Designing a minibinder against sarcosine oxidase subunit gamma

The target, sarcosine oxidase subunit gamma from Nocardioidaceae: MTADVLALRRSPLHGTGFGLAAPGLTMAEEPFRSLVEVRSPAAPAGELVWRLGPDWWLVDGPPAPVVALEVPLAGELRAAGGVATDVSAHRTTLVLTGPHAATLIAHGCPIDLSIVPVGGCVQGTLAGAQVALGRTGPDSLRVYVRAAFARHLATWLSDAATPYVE

The starting binder, 78 residues long: HETDEEFLYRLRNRVALIAQKSGDPNAEEKVKRIFKALDDPSSEEMEEEAIRVLEEFGSSEEIERLKKEVREYFKRFR

The two are predicted to dock like this:
Amino acid sequence: MTADVLALRRSPLHGTGFGLAAPGLTMAEEPFRSLVEVRSPAAPAGELVWRLGPDWWLVDGPPAPVVALEVPLAGELRAAGGVATDVSAHRTTLVLTGPHAATLIAHGCPIDLSIVPVGGCVQGTLAGAQVALGRTGPDSLRVYVRAAFARHLATWLSDAATPYVE
Amino acid sequence: HETDEEFLYRLRNRVALIAQKSGDPNAEEKVKRIFKALDDPSSEEMEEEAIRVLEEFGSSEEIERLKKEVREYFKRFR
Repeated sequence: MTADVLALRRSPLHGTGFGLAAPGLTMAEEPFRSLVEVRSPAAPAGELVWRLGPDWWLVDGPPAPVVALEVPLAGELRAAGGVATDVSAHRTTLVLTGPHAATLIAHGCPIDLSIVPVGGCVQGTLAGAQVALGRTGPDSLRVYVRAAFARHLATWLSDAATPYVE
Repeated sequence: HETDEEFLYRLRNRVALIAQKSGDPNAEEKVKRIFKALDDPSSEEMEEEAIRVLEEFGSSEEIERLKKEVREYFKRFR
């Protein structure tokens, strides 16, 4: 019974029904990711590590029972003045996959996604909401959006996905 | 600047994590009570209920910080 306590958490999209599994396009929330912003001259260790800019990284890891102070910073990075900040509660993660994923995002994002390589991440807007967009594969994108704008973005994505729902 | 919705999301996450770490056999019920209290944030009675239940998990520095944040959340509605 007590082991299920984390199941009581509610994501920013709780109760919205957000999600799609259709030919060529899948959309889902991956809530409660461990998200850490790192200021460091070298890349931190982690499952998914995105470069946001000079000395600026976003580390995306699986949900953890302890806030991500099991920090990807090695002691050497910390000794060199590196700083890690847990931002897990600031954002939620939306995952879009399939051959239509980038085209869908392009309807609401002025950034030319064709210049973002696999492993690359850019910051910009999607449907007016500030996001970070990380490309994990040719047809696979992760969208990091502030929790407060998550429902707006989810509604926009669901509307934009209408042509792909039969 | 953190919105009320973002603050509530953070509080719920922190409450659940602390409750799990506590090993309290009644942690699930206590979390539900705290969440119900947070859903009525203009109520002084609910503020005190949330604090009372949090104290049942202990008195660590982490719990004291969470209690302070809960009081800050309720203050937004007065």

The site takes in the target's N-terminal stretch, where the hydrophobic V5, L6 and L8 lead into R9 and R10, and a patch around P12, F32, A89 and R146 to A148. Along the binder's first helix, E6 pairs with target R146, Y9 lies among target P12, F32 and A89, and A16, L17 and Q20 surround target L6. On its second helix, V31, K32 and F35 cover target L8. All structures and binding effects here are computed with a model rather than measured.

The first variant carries the binder edits E6F, L17R and A27S, and it scores below the starting design. The model cannot place it reliably. Phenylalanine cannot keep E6's salt bridge to target R146, and arginine brings charge where L17 rested on target L6 and P65. Either seems more likely to matter than the edit to A27, which only grazed target V5.

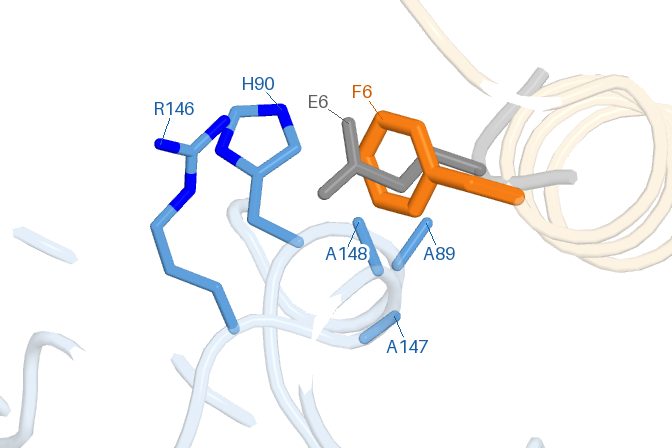
E6F near target R146, A147 and A148, with the old side chain gray, the new one orange and target residues blue. Here and below, any dashes link polar atoms that lie close in one sampled model; a bond that most other predictions lack is treated as absent in the text.

With A27D and E28F, predicted affinity falls and no dependable pose emerges. Binder A27 and E28 only brushed the target, around M1, V5 and L8, so their old contacts do little to explain the result.

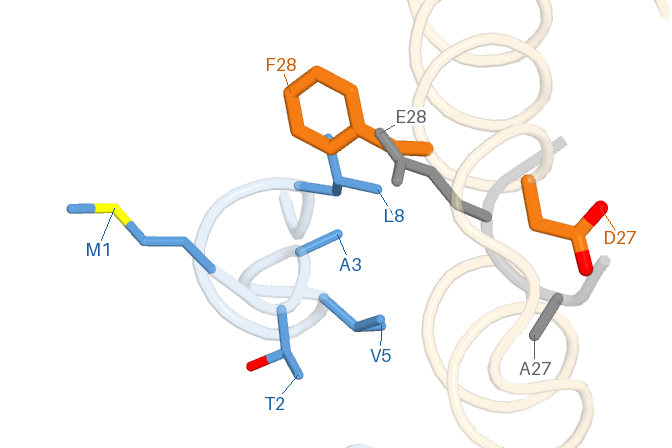
A27D and E28F beside target M1, V5 and L8.

Pairing A16G with K32R is predicted to diminish binding, and the binder's placement becomes uncertain. Glycine removes the methyl group that sat against target L6 and R9 and may loosen the helix, while arginine changes a side chain lying on target L8.

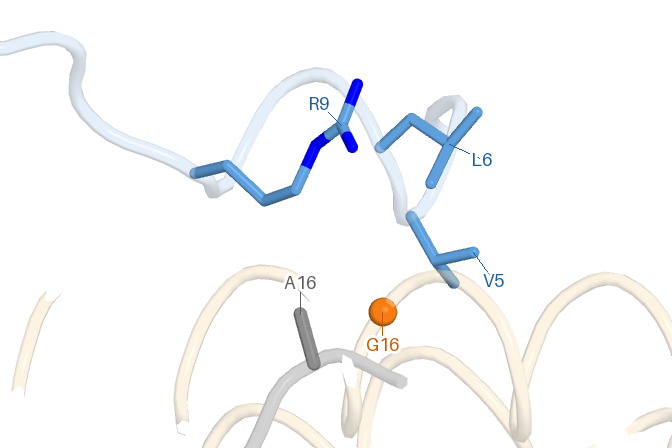
A16G beside target V5, L6 and R9.

Y9D with Q20K comes out ahead in the prediction and becomes the working design. Binder position 9 gives up its broad contact with target S11, P12, F32, A89 and A147 for a salt bridge to target R10. K20 keeps the contact with target L6 and adds V5. The pose shifts, bringing binder R14 onto target A89 and breaking binder E6's bridge to target R146. Binder N13 now hydrogen-bonds to the backbone of target R10 instead of to R9. Either edit could account for the gain.

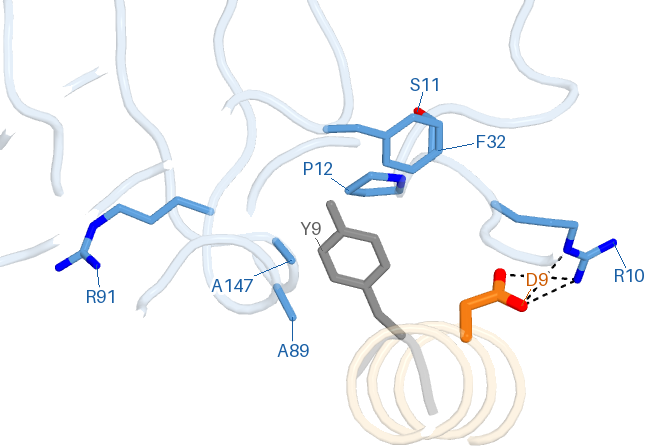
Y9D among target R10, P12, F32 and A89.

R12D and F35H together score far below the new working design. Binder R12 sat near the like charge of target R10, and F35 leaned on target L8. Aspartate looks a natural partner for that arginine, but it might crowd the negative charge of binder D9, and histidine offers a leucine less hydrophobic surface. With no reliable pose, both readings are tentative.

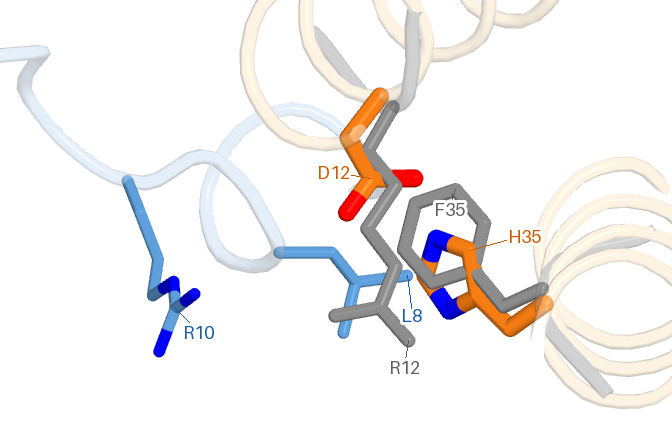
R12D and F35H, laid onto the earlier pose, with target L8 and R10.

Predicted affinity falls sharply with A16Y and L17F, and the model finds no convincing arrangement. Binder A16 fitted against target R9, and L17 against target L6 and V66. Adjacent aromatic rings may be too bulky here, especially where one replaces a lone methyl group.

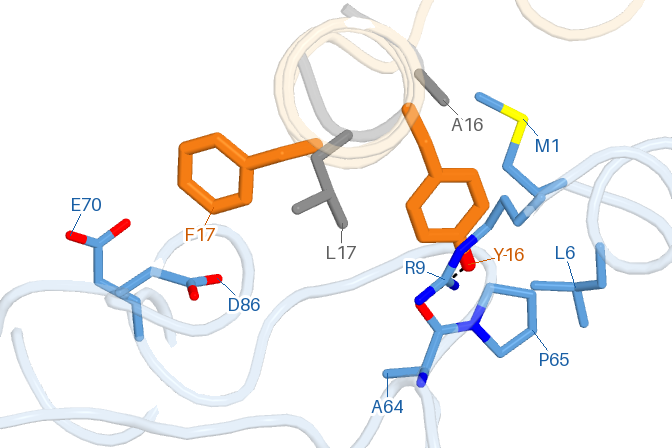
A16Y and L17F near target L6, R9, A64 and P65.

The variant with R14K and K32D is predicted to bind much worse and has no settled pose. R14K keeps the positive charge beside target A89. K32D reverses a charge and removes the long carbon chain that lay along target L8, making it the likelier cause on chemical grounds.

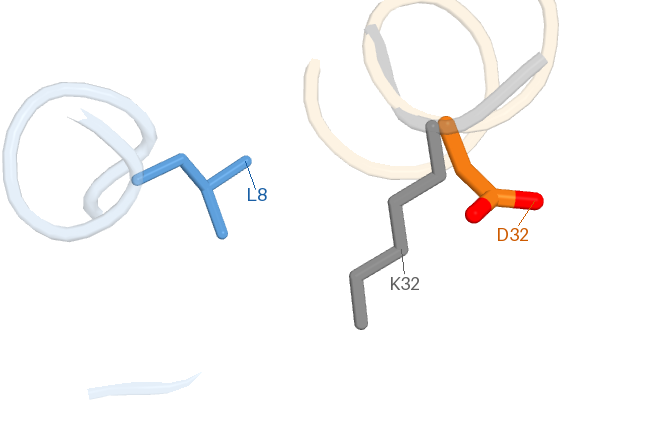
K32D, laid onto the earlier pose, with target L8.

Combining K32D with F35Y leaves the design far behind in the prediction, with its placement unresolved. Both original side chains touched target L8. A second loss involving K32D suggests that a short acid suits this leucine poorly, although the edit is never tested alone.

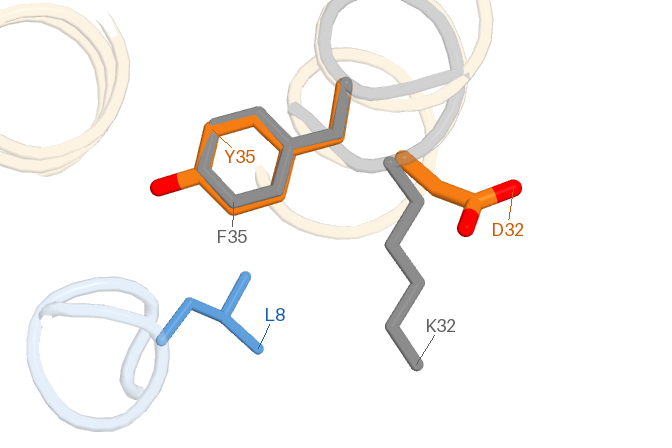
K32D and F35Y, laid onto the earlier pose, with target L8.

N13Q, L17V and K21L are together predicted to diminish binding greatly. No trustworthy pose results, but the old contacts show what is at stake. Glutamine lengthens the side chain that hydrogen-bonded to the backbone of target R10, and valine shortens the one on target L6 and V66. Leucine cannot keep K21's salt bridges to target E70 and D86.

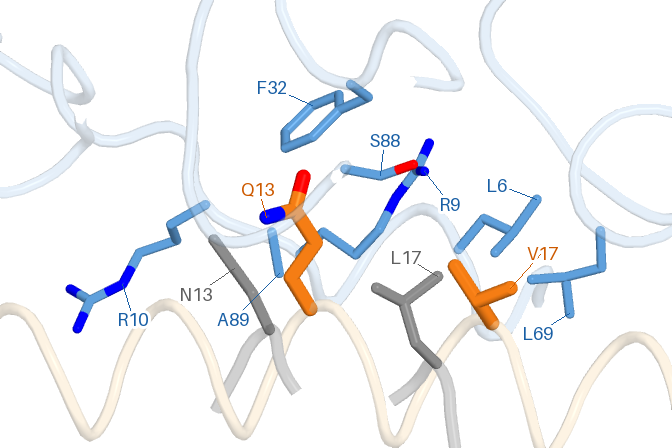
N13Q and L17V near target L6, R9, R10 and F32.

A variant with E6P and A19L scores far below the working design and cannot be placed with confidence. The old contacts were faint, binder E6 with target A148 and R151, and binder A19 with target V5. Proline's tendency to disrupt a helix is a plausible cause, as is the added bulk of leucine.

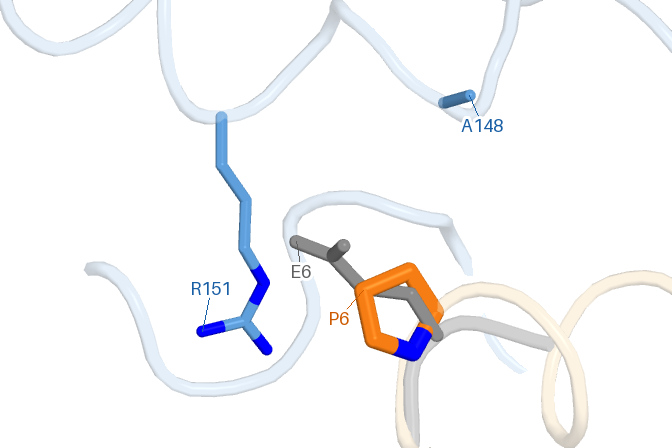
E6P, laid onto the earlier pose, with target A148 and R151.

K32M with F35E leaves predicted affinity about level, and neither edit is kept. Methionine lies on target L8 as lysine did, suggesting that position 32 needs a long side chain more than a charge. E35 makes no lasting contact in place of F35's with L8. New contacts elsewhere, including a salt bridge from binder E6 to target R151, may offset that loss.

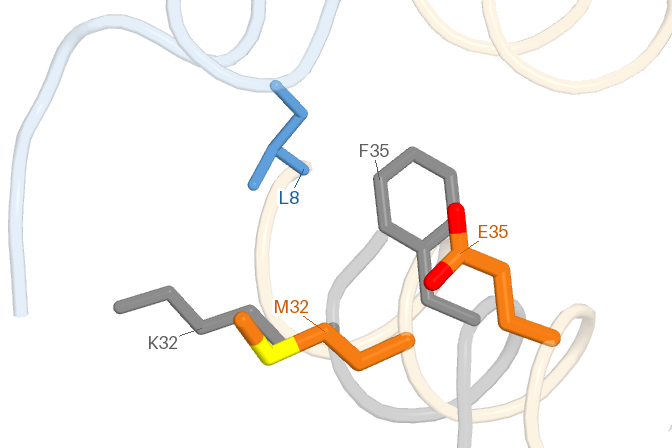
K32M and F35E beside target L8.

N13D and K20Q come out behind in the prediction. Binder D13 keeps the hydrogen bond to the backbone of target R10 and adds a salt bridge to target R9. However, Q20 trades target V5 for P65, and binder L17 comes off target L6. Poorer cover of the target's N-terminal helix may outweigh the new charge pairing.

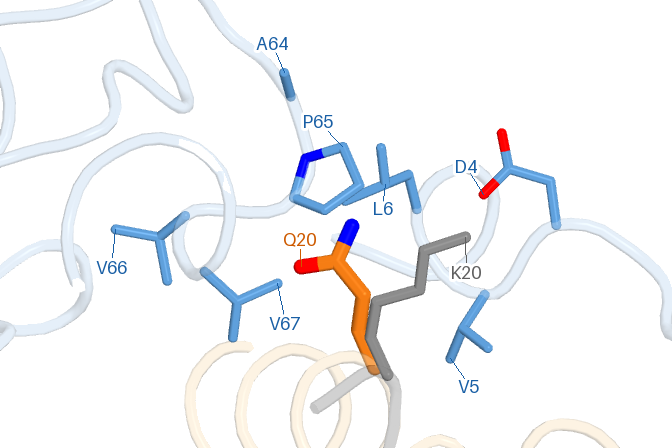
K20Q near target V5, L6 and P65.

With E6D and K20I, predicted affinity falls steeply and the pose is left in doubt. Binder E6 only skimmed target A148 and R151, while K20 lay across target V5 and L6. Branched isoleucine may fit there less well than flexible lysine, and aspartate favors a helix less than glutamate does.

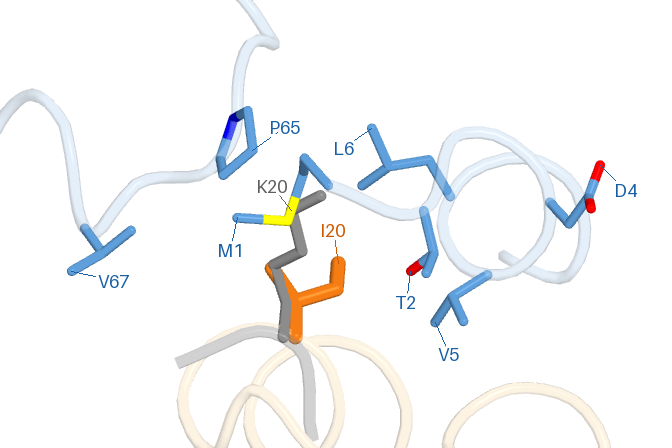
K20I near target T2, V5 and L6.

D9Y and R12D are predicted to boost binding greatly, and this variant becomes the working design, still carrying K20. The restored tyrosine gives up the bridge to target R10, settles against target S11, P12, F32 and A89, and hydrogen-bonds to the backbone of F32. Binder D12 takes over target R10 with a salt bridge and a backbone hydrogen bond, where R12 had presented a like charge. The pose shifts, bringing binder E5 onto target A148 and binder E6 onto target A89 and H90. The likely advantage is that the binder now fills the hydrophobic patch and complements the arginine at the same time.

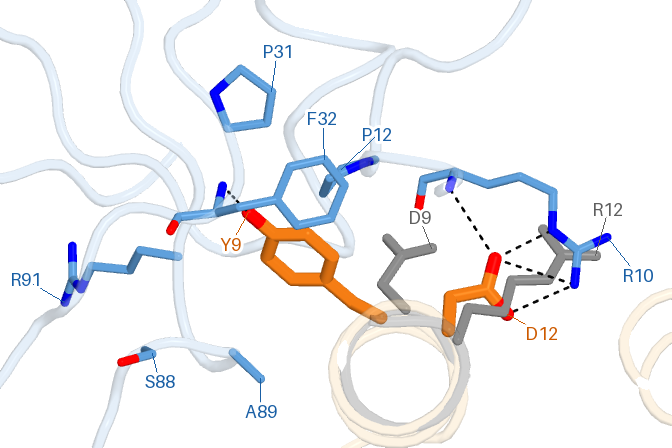
D9Y and R12D with target R10, P12, F32 and A89, the old binder laid onto the new pose.

E6D with L38I scores far below this working design. The shorter D6 still pairs with target R146 and hydrogen-bonds to the backbone of A148, but it loses E6's contact with target A89 and H90. Position 38 loses a faint touch on target R10, and binder F35 leaves target R9. Glutamate's reach may matter as well as its charge.

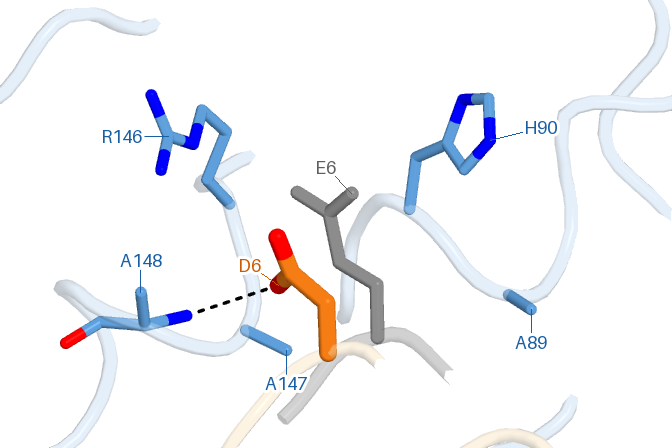
E6D among target A89, H90, R146 and A148.

A variant bearing E6Q and K20I is predicted to bind far worse. Neutral Q6 loses the salt bridge to target R146 and only brushes A89, H90 and A147. I20 keeps target V5 and L6 and adds T2, yet binder A16 and L17 both lose target L6. The cost could come from either end of the helix.

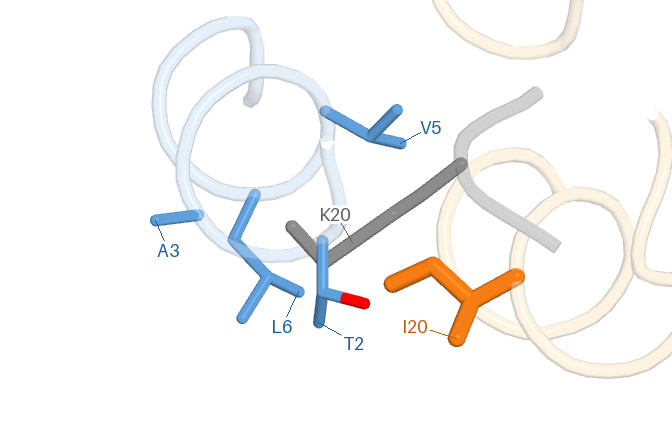
K20I beside target T2, A3, V5 and L6.

Y9M and R65Y put the design far behind in the prediction. Methionine still reaches target P12, F32 and A89, but loses S11 and the hydrogen bond to the backbone of F32. On the binder's fourth helix, R65 lay against target L69 and hydrogen-bonded to its backbone, whereas Y65 finds no stable partner. Both losses may contribute.

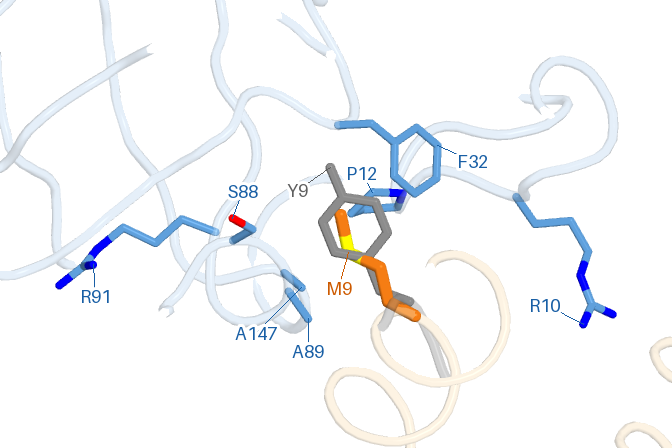
Y9M among target P12, F32 and A89.

With L17F, E28V and F35H, predicted affinity rises, and all three edits are kept. F17 stays on target L6 and P65 and trades V66 and V67 for A64. V28 replaces an acid beside target L8 with a hydrophobic group, while H35 keeps target L8 and R10 but lets go of R9. Binder Y9 gains target T92, and binder D12 loses its salt bridge to target R10 while gaining contact with R9. A better match to the target's leucines may explain the gain, though no edit is isolated. L17F and F35H each appeared earlier in a variant that scored far lower, so the accompanying residues seem to matter.

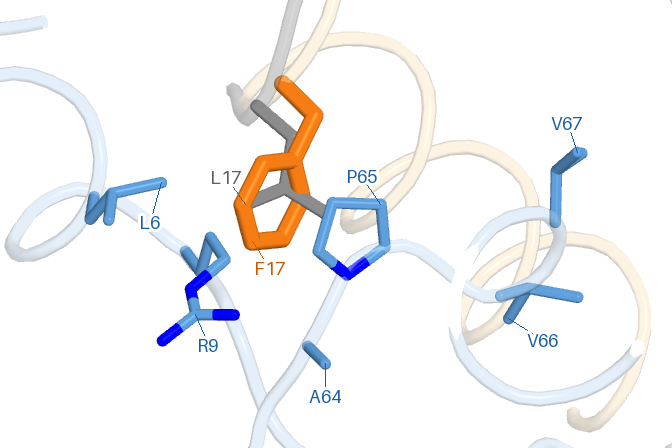
L17F near target L6, A64, P65 and V66.

This last variant is the best design overall: HETDEEFLYRLDNRVAFIAKKSGDPNAVEKVKRIHKALDDPSSEEMEEEAIRVLEEFGSSEEIERLKKEVREYFKRFR

It differs from the start by R12D, L17F, Q20K, E28V and F35H. It is predicted to bind far better, and its interface is modelled with confidence.

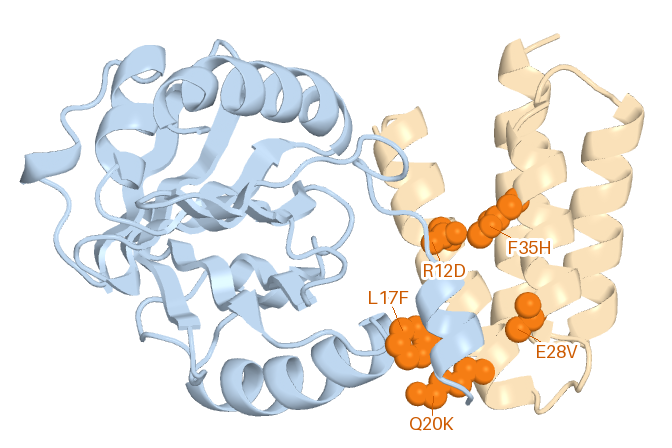
The final complex, with the target pale blue, the binder pale orange and side chains that differ from the start as orange spheres.

Against this target, the predictions favor a first helix that runs from the target's R146 to its L6. In the final pose, binder position 6 suits glutamate, which reaches target A89 and H90 while pairing with R146. Position 9 suits tyrosine, with both a ring for the P12 and F32 patch and a hydrogen bond to the target backbone, although aspartate serves in an earlier pose. Alongside that tyrosine, aspartate is favored at 12, facing target R10, and asparagine at 13 hydrogen-bonds to target R9. Around target L6, the favored set is a small alanine at 16, leucine or phenylalanine at 17, and lysine at 20. On the second helix, V28, V31, a long side chain at 32 and a ring at 35 cover target L8, while D39 pairs with target R10.

The predictions disfavor shortening or neutralizing binder E6, glycine or a large ring at 16, arginine at 17, isoleucine at 20 and aspartate at 32. Every variant combines edits, so these preferences are inferred from combinations, and an edit that scores poorly in one setting can be worth trying in another.